# Substitutions in a minibinder against a DUF2288 protein

The target is a DUF2288 domain-containing protein from Myxococcota.

Target sequence: MRETLLASMGPIEFSDIRAHLARGAVILVDPSLDLLEVGEAVARDDKARVGTWIEKGLIGKPTLEQIEAWSKIEGPAWTSLVVQPFVLIREGVTSNEPS

Starting binder: SLKEIVKKILEKIFKKYAPDNEELFEELLSAFQQIEDDDKLELALDLFLAYVEDAAENGEDMEEVLEDLPKFLREMFGLSDENQ

Computed backbone of the complex, before any changes:
Amino acid sequence: MRETLLASMGPIEFSDIRAHLARGAVILVDPSLDLLEVGEAVARDDKARVGTWIEKGLIGKPTLEQIEAWSKIEGPAWTSLVVQPFVLIREGVTSNEPS
Amino acid sequence: SLKEIVKKILEKIFKKYAPDNEELFEELLSAFQQIEDDDKLELALDLFLAYVEDAAENGEDMEEVLEDLPKFLREMFGLSDENQ
């Protein structure tokens, strides 16, 4: 399971997030959390851990205000992880200059 | 105007994927017309087109895809309830 999830993890641009948003598939994950750890919990259907994160506001659906702000950012500013039917998105800014 | 552009785009999409479904066309157009902020309307159109394009590339049933979209727009953009 962990290897399969890790293989799906990668940088993503807003242009590629759009369809996932329209499908209602996006779970926004707070930068303080380990994306793979959250993905494993979602994949295991760990309701207690997921419920705790939701209650603390550490995961949830992105707000329209957040999506609107995202739409103005170019380049791969997020990290995605696929846990069907969901796509977990964490904000993450690359520090490298693109070549 | 942006709303006129949205209507033209919807007409083209429905002509291609759901030419006989006037009720759905009007429902989807109504949802877009409730979005008064031009920046939000532009975002709504962008998300809608991305979804339509993605679904078409994946060979999905495009009429079913279009049937789901009024609910998506209403929920994401805080529009009037579809059961009203």

All structures and binding effects here are computed, not measured, and may be mistaken.

## Trial 1: L24A and M76Q

Variant L24A/M76Q has lower predicted target affinity than the starting design, which remains the current lead. Binder M76, on helix 4, rests against target I67, whereas glutamine only grazes target P62, T63, L64 and I67. Binder position 24, on helix 2, has no consistent target contact in either form. Looser interface packing or poorer support for the fold could explain the loss.

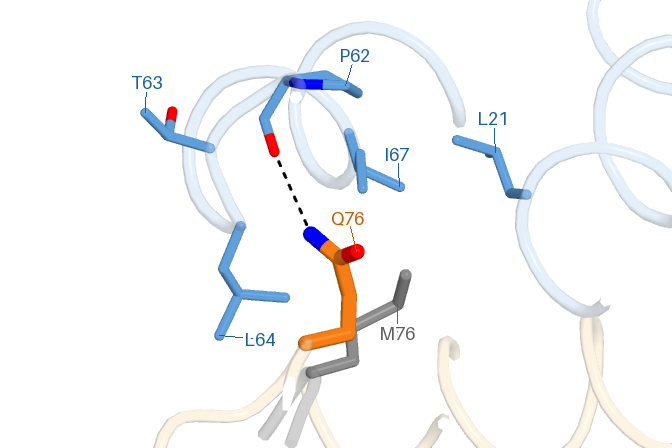
M76Q near target L21, P62, T63, L64 and I67, with the old side chain gray, the new one orange and target residues blue. Each close-up shows one of several predicted models, with close polar atoms joined by dashes; the text goes by what most predictions agree on, which may be fewer bonds.

## Trial 2: K40R and M76Q

The K40R/M76Q mutant looks like an improvement in the predictions and becomes the current lead. On binder helix 3, R40 keeps lysine's packing against target L64 and E68 and its salt bridge to E68, and adds a bridge to target E65. Arginine's broad charged tip plausibly suits these paired carboxylates. Binder Q76 this time lies against target I67 and hydrogen-bonds to the target backbone at P62, so both substitutions may contribute.

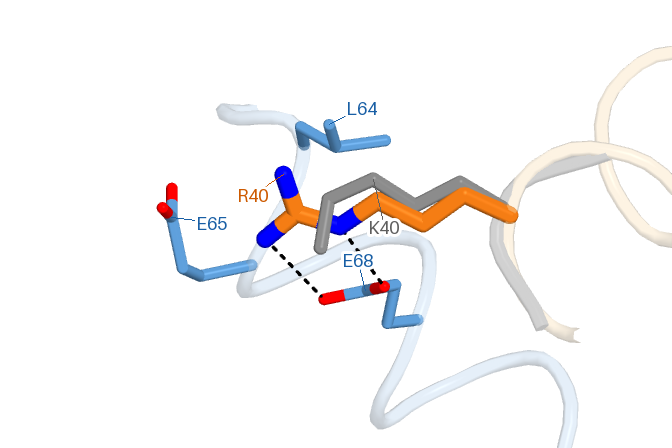
K40R beside target L64, E65 and E68.

## Trial 3: R40K and L43F

R40K/L43F, compared with the current lead, is predicted to reduce affinity sharply and is dropped. Binder L43, on helix 3, sits against target I67 and E68 in the lead. The variant cannot be placed reliably, so its contacts are unknown. Phenylalanine may crowd this site, while lysine may give up the bridge to target E65.

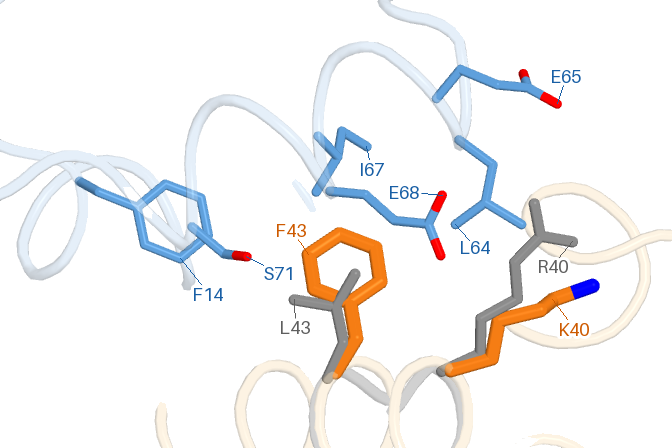
L43F and R40K overlaid on the earlier pose, near target F14, L64, E65, I67 and E68.

## Trial 4: R40Y and F72Q

Our model estimates that R40Y/F72Q greatly diminishes binding, so the lead stands. Tyrosine still covers target L64 and E68 but cannot form salt bridges, and binder D39 now lies near the similarly charged E68. On helix 4, binder F72 packs against target L21 and A22, whereas glutamine meets target R23. Binder Q76 also loses its backbone hydrogen bond. Lost charge pairing and lost hydrophobic contact are both plausible causes.

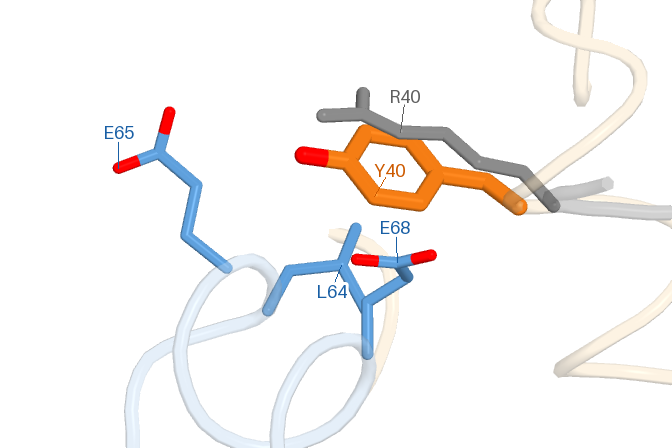
R40Y beside target L64, E65 and E68.

## Trial 5: Y51R and L79V

Variant Y51R/L79V has higher predicted affinity than the current lead and replaces it. On binder helix 3, R51 lies against target A22 and R23 as tyrosine does, while binder loop position 79 has no lasting target contact before or after. Binder D54 and E60 both lose salt bridges to target R23. These contacts do not explain the gain.

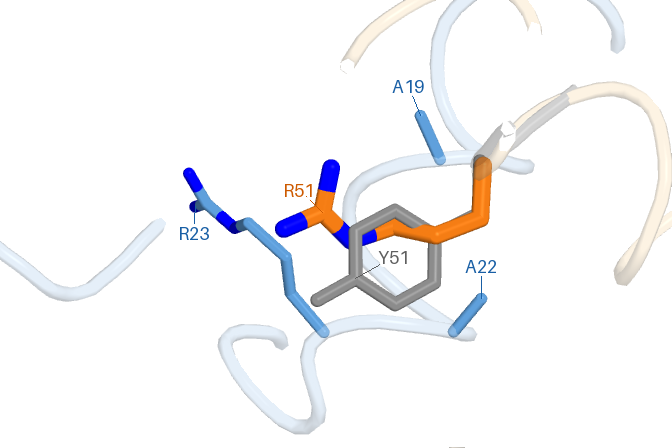
Y51R beside target A19, A22 and R23.

## Trial 6: R40M and Q76R

The R40M/Q76R mutant looks like a big step backward in the model and is not kept. Methionine preserves packing on target L64 and E68 without either salt bridge. Binder R76 keeps the hydrogen bond to target P62, but leaves target I67 and brings positive charge near target K61. Binder D39 also approaches target E68, and binder L43 loses a contact that the lead makes with target F14. Charge matching appears poorer at both substituted sites.

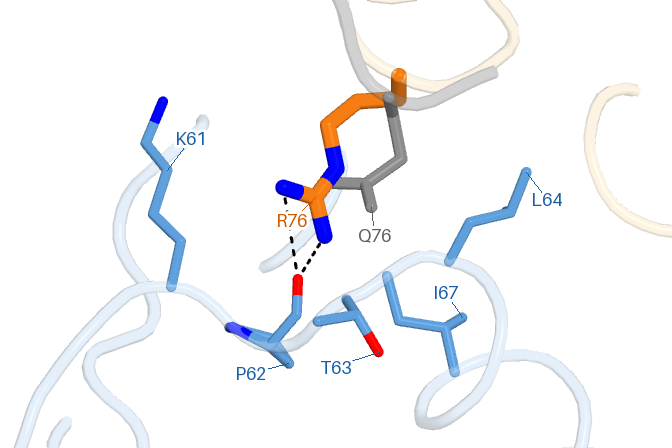
Q76R near target K61, P62 and I67.

## Trial 7: R40M and R51H

R40M/R51H is predicted to reduce affinity substantially, leaving the current lead in place. Binder H51 retains the contacts with target A22 and R23. With methionine at binder position 40, the salt bridges again vanish, binder D39 nears target E68, and binder L43 leaves target F14. This repetition points toward R40M, although it is never tested alone.

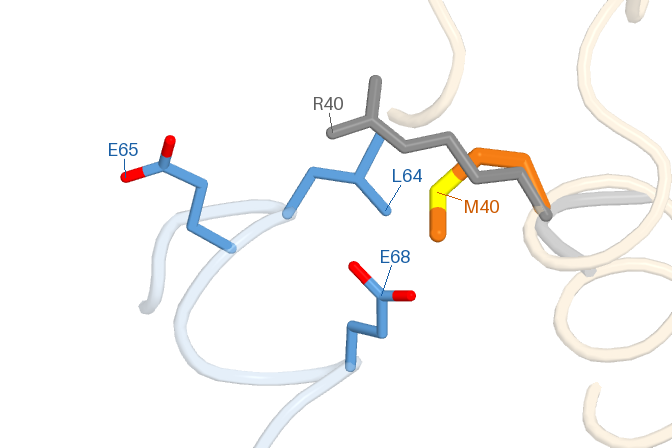
R40M beside target L64, E65 and E68.

## Trial 8: L43M and Q76E

Our model estimates that L43M/Q76E weakens binding severely, and neither substitution is kept. Binder M43 reaches target I67 and E68 but misses F14, and binder R40 stops packing against target E68. Binder E76 gains a salt bridge to target K61 while losing the contacts with target P62 and I67. Glutamate cannot donate a hydrogen bond as glutamine does, which may be part of the cost.

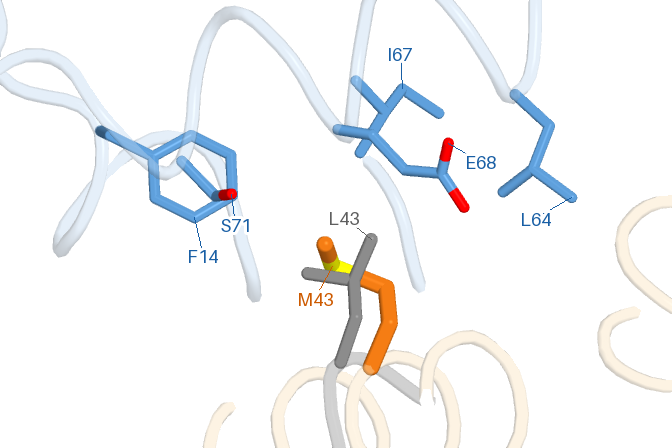
L43M among target F14, L64, I67, E68 and S71.

## Trial 9: R51Y and D54Y

Variant R51Y/D54Y has predicted affinity similar to the current lead, which is retained. Binder position 51 contacts target A22 and R23 either way. Further along helix 3, binder Y54 keeps aspartate's contact with target A19 and also reaches target H20. The added packing may matter little, or it may offset a cost of restoring Y51.

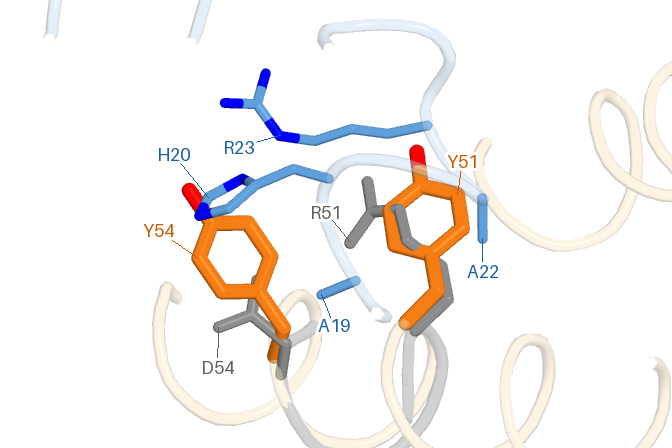
R51Y and D54Y beside target A19, H20, A22 and R23.

## Trial 10: L43V and F77D

Honestly, the L43V/F77D mutant looks like a major setback in the predictions, and it is dropped. The binder shifts: its shorter V43 loses target F14 and touches target L64 alongside I67 and E68. On helix 4, binder D77 puts a charge against hydrophobic target L64, probably a poor replacement for phenylalanine. Binder R40 loses target E68, which binder D39 now contacts, and binder L47 leaves target R18.

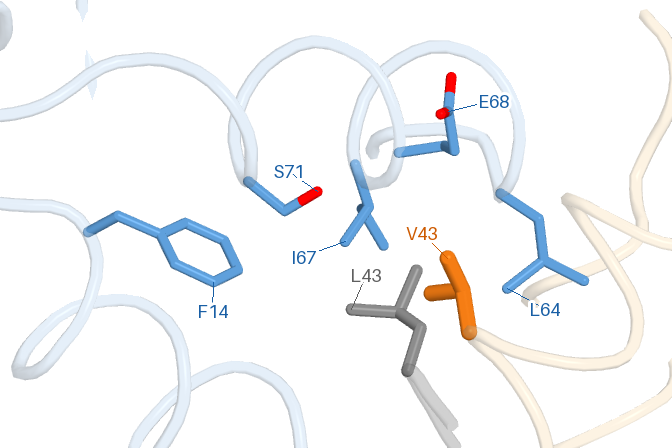
L43V among target F14, L64, I67, E68 and S71.

## Trial 11: D38E, E63D and E82I

D38E/E63D/E82I is predicted to preserve affinity, and the current lead stays. These binder positions lie on helix 3, on helix 4 and in a loop, respectively. None engages the target consistently before or after, which fits the neutral result.

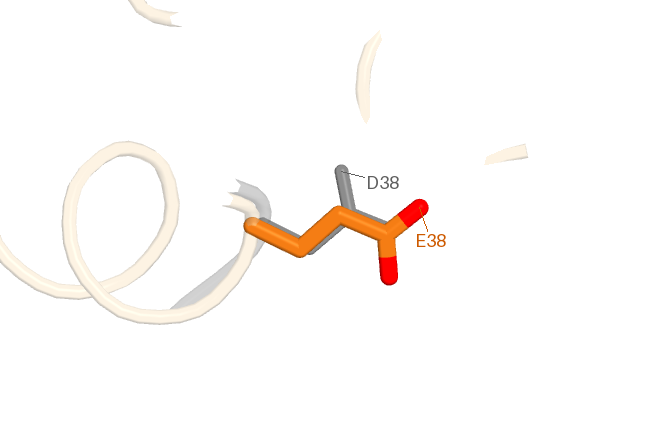
D38E, with no target residue close enough to draw.

## Trial 12: A50T and R51K

Our model estimates that A50T/R51K greatly diminishes binding, so the pair is discarded. In the lead's helix 3, A50 sits against target R18, and R51 against target A22 and R23. The variant has no dependable pose. Branched threonine may not fit where alanine does, but lysine's share of the loss is unknown.

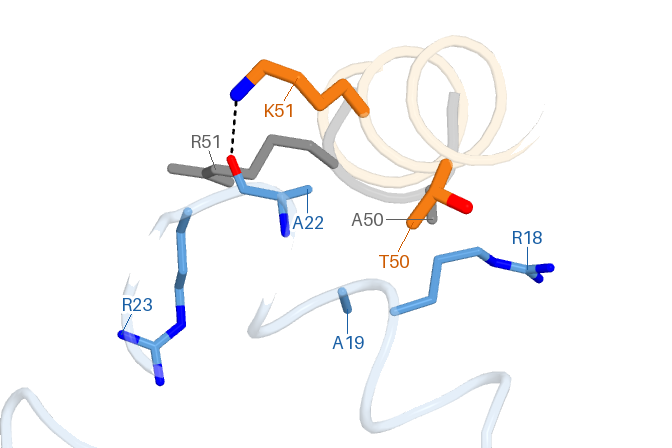
A50T and R51K near target R18, A19, A22 and R23.

## Trial 13: R40K, L47F and F72L

Variant R40K/L47F/F72L has far lower predicted affinity than the current lead and is set aside. It alters three anchors: binder R40 at the target glutamates, binder L47 on helix 3 at target R18, and binder F72 at target L21 and A22. The modelled placement is too uncertain to show which change matters.

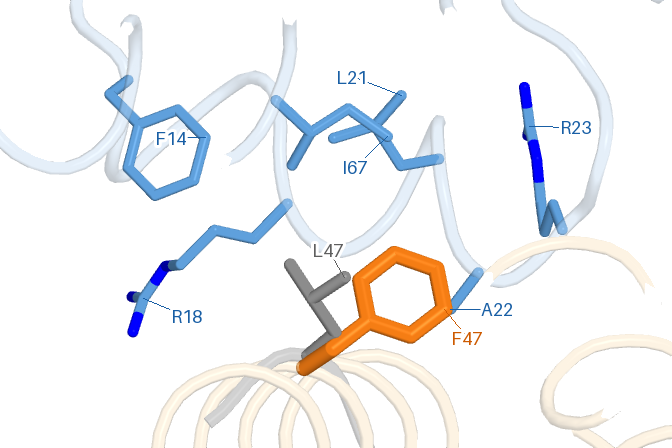
L47F overlaid on the earlier pose, near target F14, R18, L21 and A22.

## Trial 14: R40K and R51Q

The R40K/R51Q mutant looks like a large step backward in the model, so the lead holds. Binder K40 keeps the packing and the bridge to target E68 but loses target E65. Binder Q51 stays against target A22 and R23 and hydrogen-bonds to R23, which also regains salt bridges from binder D54 and E60. These extra polar contacts apparently cannot make up for replacing both arginines.

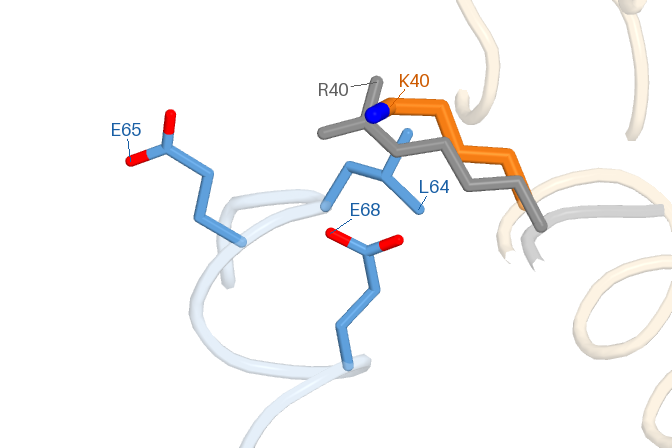
R40K beside target L64, E65 and E68.

## Trial 15: R74V, S80K and E82I

R74V/S80K/E82I is predicted to enhance affinity and becomes the current lead. Binder position 74, on helix 4, and loop positions 80 and 82 make no stable target contacts in either form. However, binder E75 gains a salt bridge to target K61. Removing the adjacent R74 might free E75 for this pairing, though no substitution is isolated.

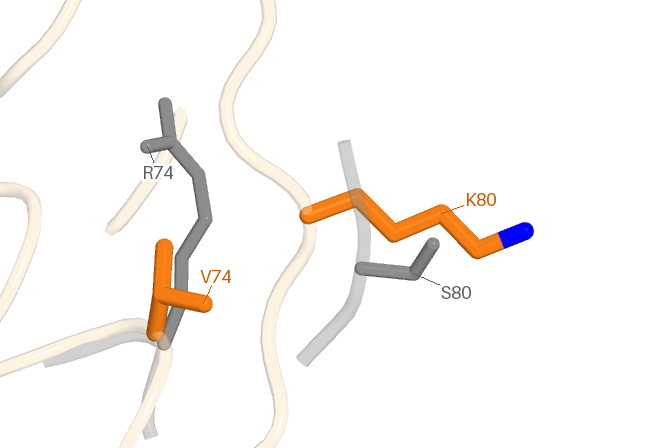
R74V and S80K, with no target residue close enough to draw.

## Trial 16: R51E, L69K and F72L

Our model estimates that R51E/L69K/F72L sharply diminishes binding, and the lead is unchanged. Binder E51 still meets target A22 and R23. On helix 4, binder K69 hydrogen-bonds to the backbone of target A22, a residue that leucine only brushes. Binder L72 trades target L21 and A22 for R23, while binder L47 picks up L21 and binder D54 bridges to R23. Binder Q76 abandons target P62 and I67 for the L21 backbone. Disruption of helix 4's original contacts may outweigh the new ones.

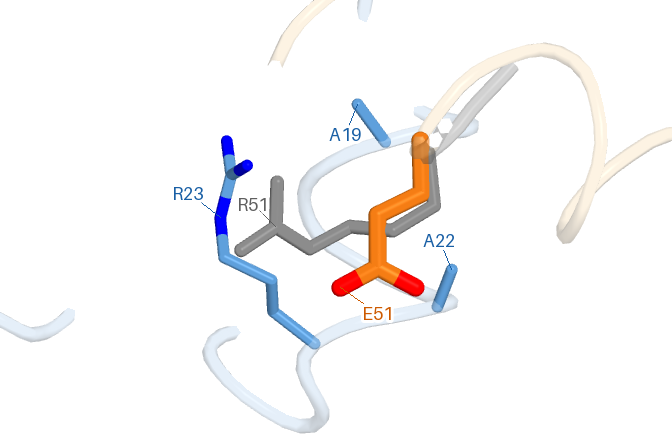
R51E beside target A19, A22 and R23.

## Final design: K40R, Y51R, R74V, M76Q, L79V, S80K and E82I

The best design comes from trial 15 and also carries the substitutions of trials 2 and 5. It is predicted to bind far better than the start, with a confidently modelled interface.

Final sequence: SLKEIVKKILEKIFKKYAPDNEELFEELLSAFQQIEDDDRLELALDLFLARVEDAAENGEDMEEVLEDLPKFLVEQFGVKDINQ

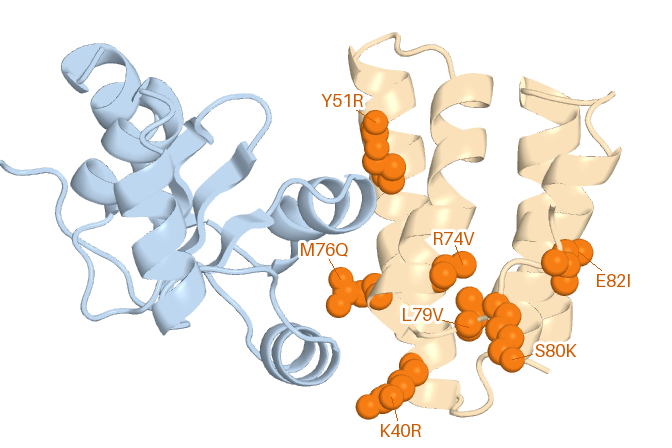
The final complex, with the target pale blue, the binder pale orange and side chains that differ from the start as orange spheres.

## What this target wants

The predictions favor an interface carried by binder helices 3 and 4, although single-residue preferences are inferred from combined substitutions. On helix 3, they favor arginine at 40 to bridge target E65 and E68, and leucine at 43 to fit against target F14 and I67. Binder D46, L47 and a small A50 surround target R18, with D46 supplying a salt bridge. Binder R51 covers target A22 and R23, though tyrosines at both 51 and 54 do about as well.

On helix 4, the predictions favor phenylalanine at 72 against target L21 and A22, and at 77 against target L64. Glutamine at 76 offers a neutral hydrogen-bond donor to the target P62 backbone, and glutamate at 75 pairs with target K61.

They argue against replacing binder R40, reshaping L43, enlarging L47 or A50, charging position 76, or giving up either phenylalanine. Extra salt bridges are not favored when these anchors are lost in exchange.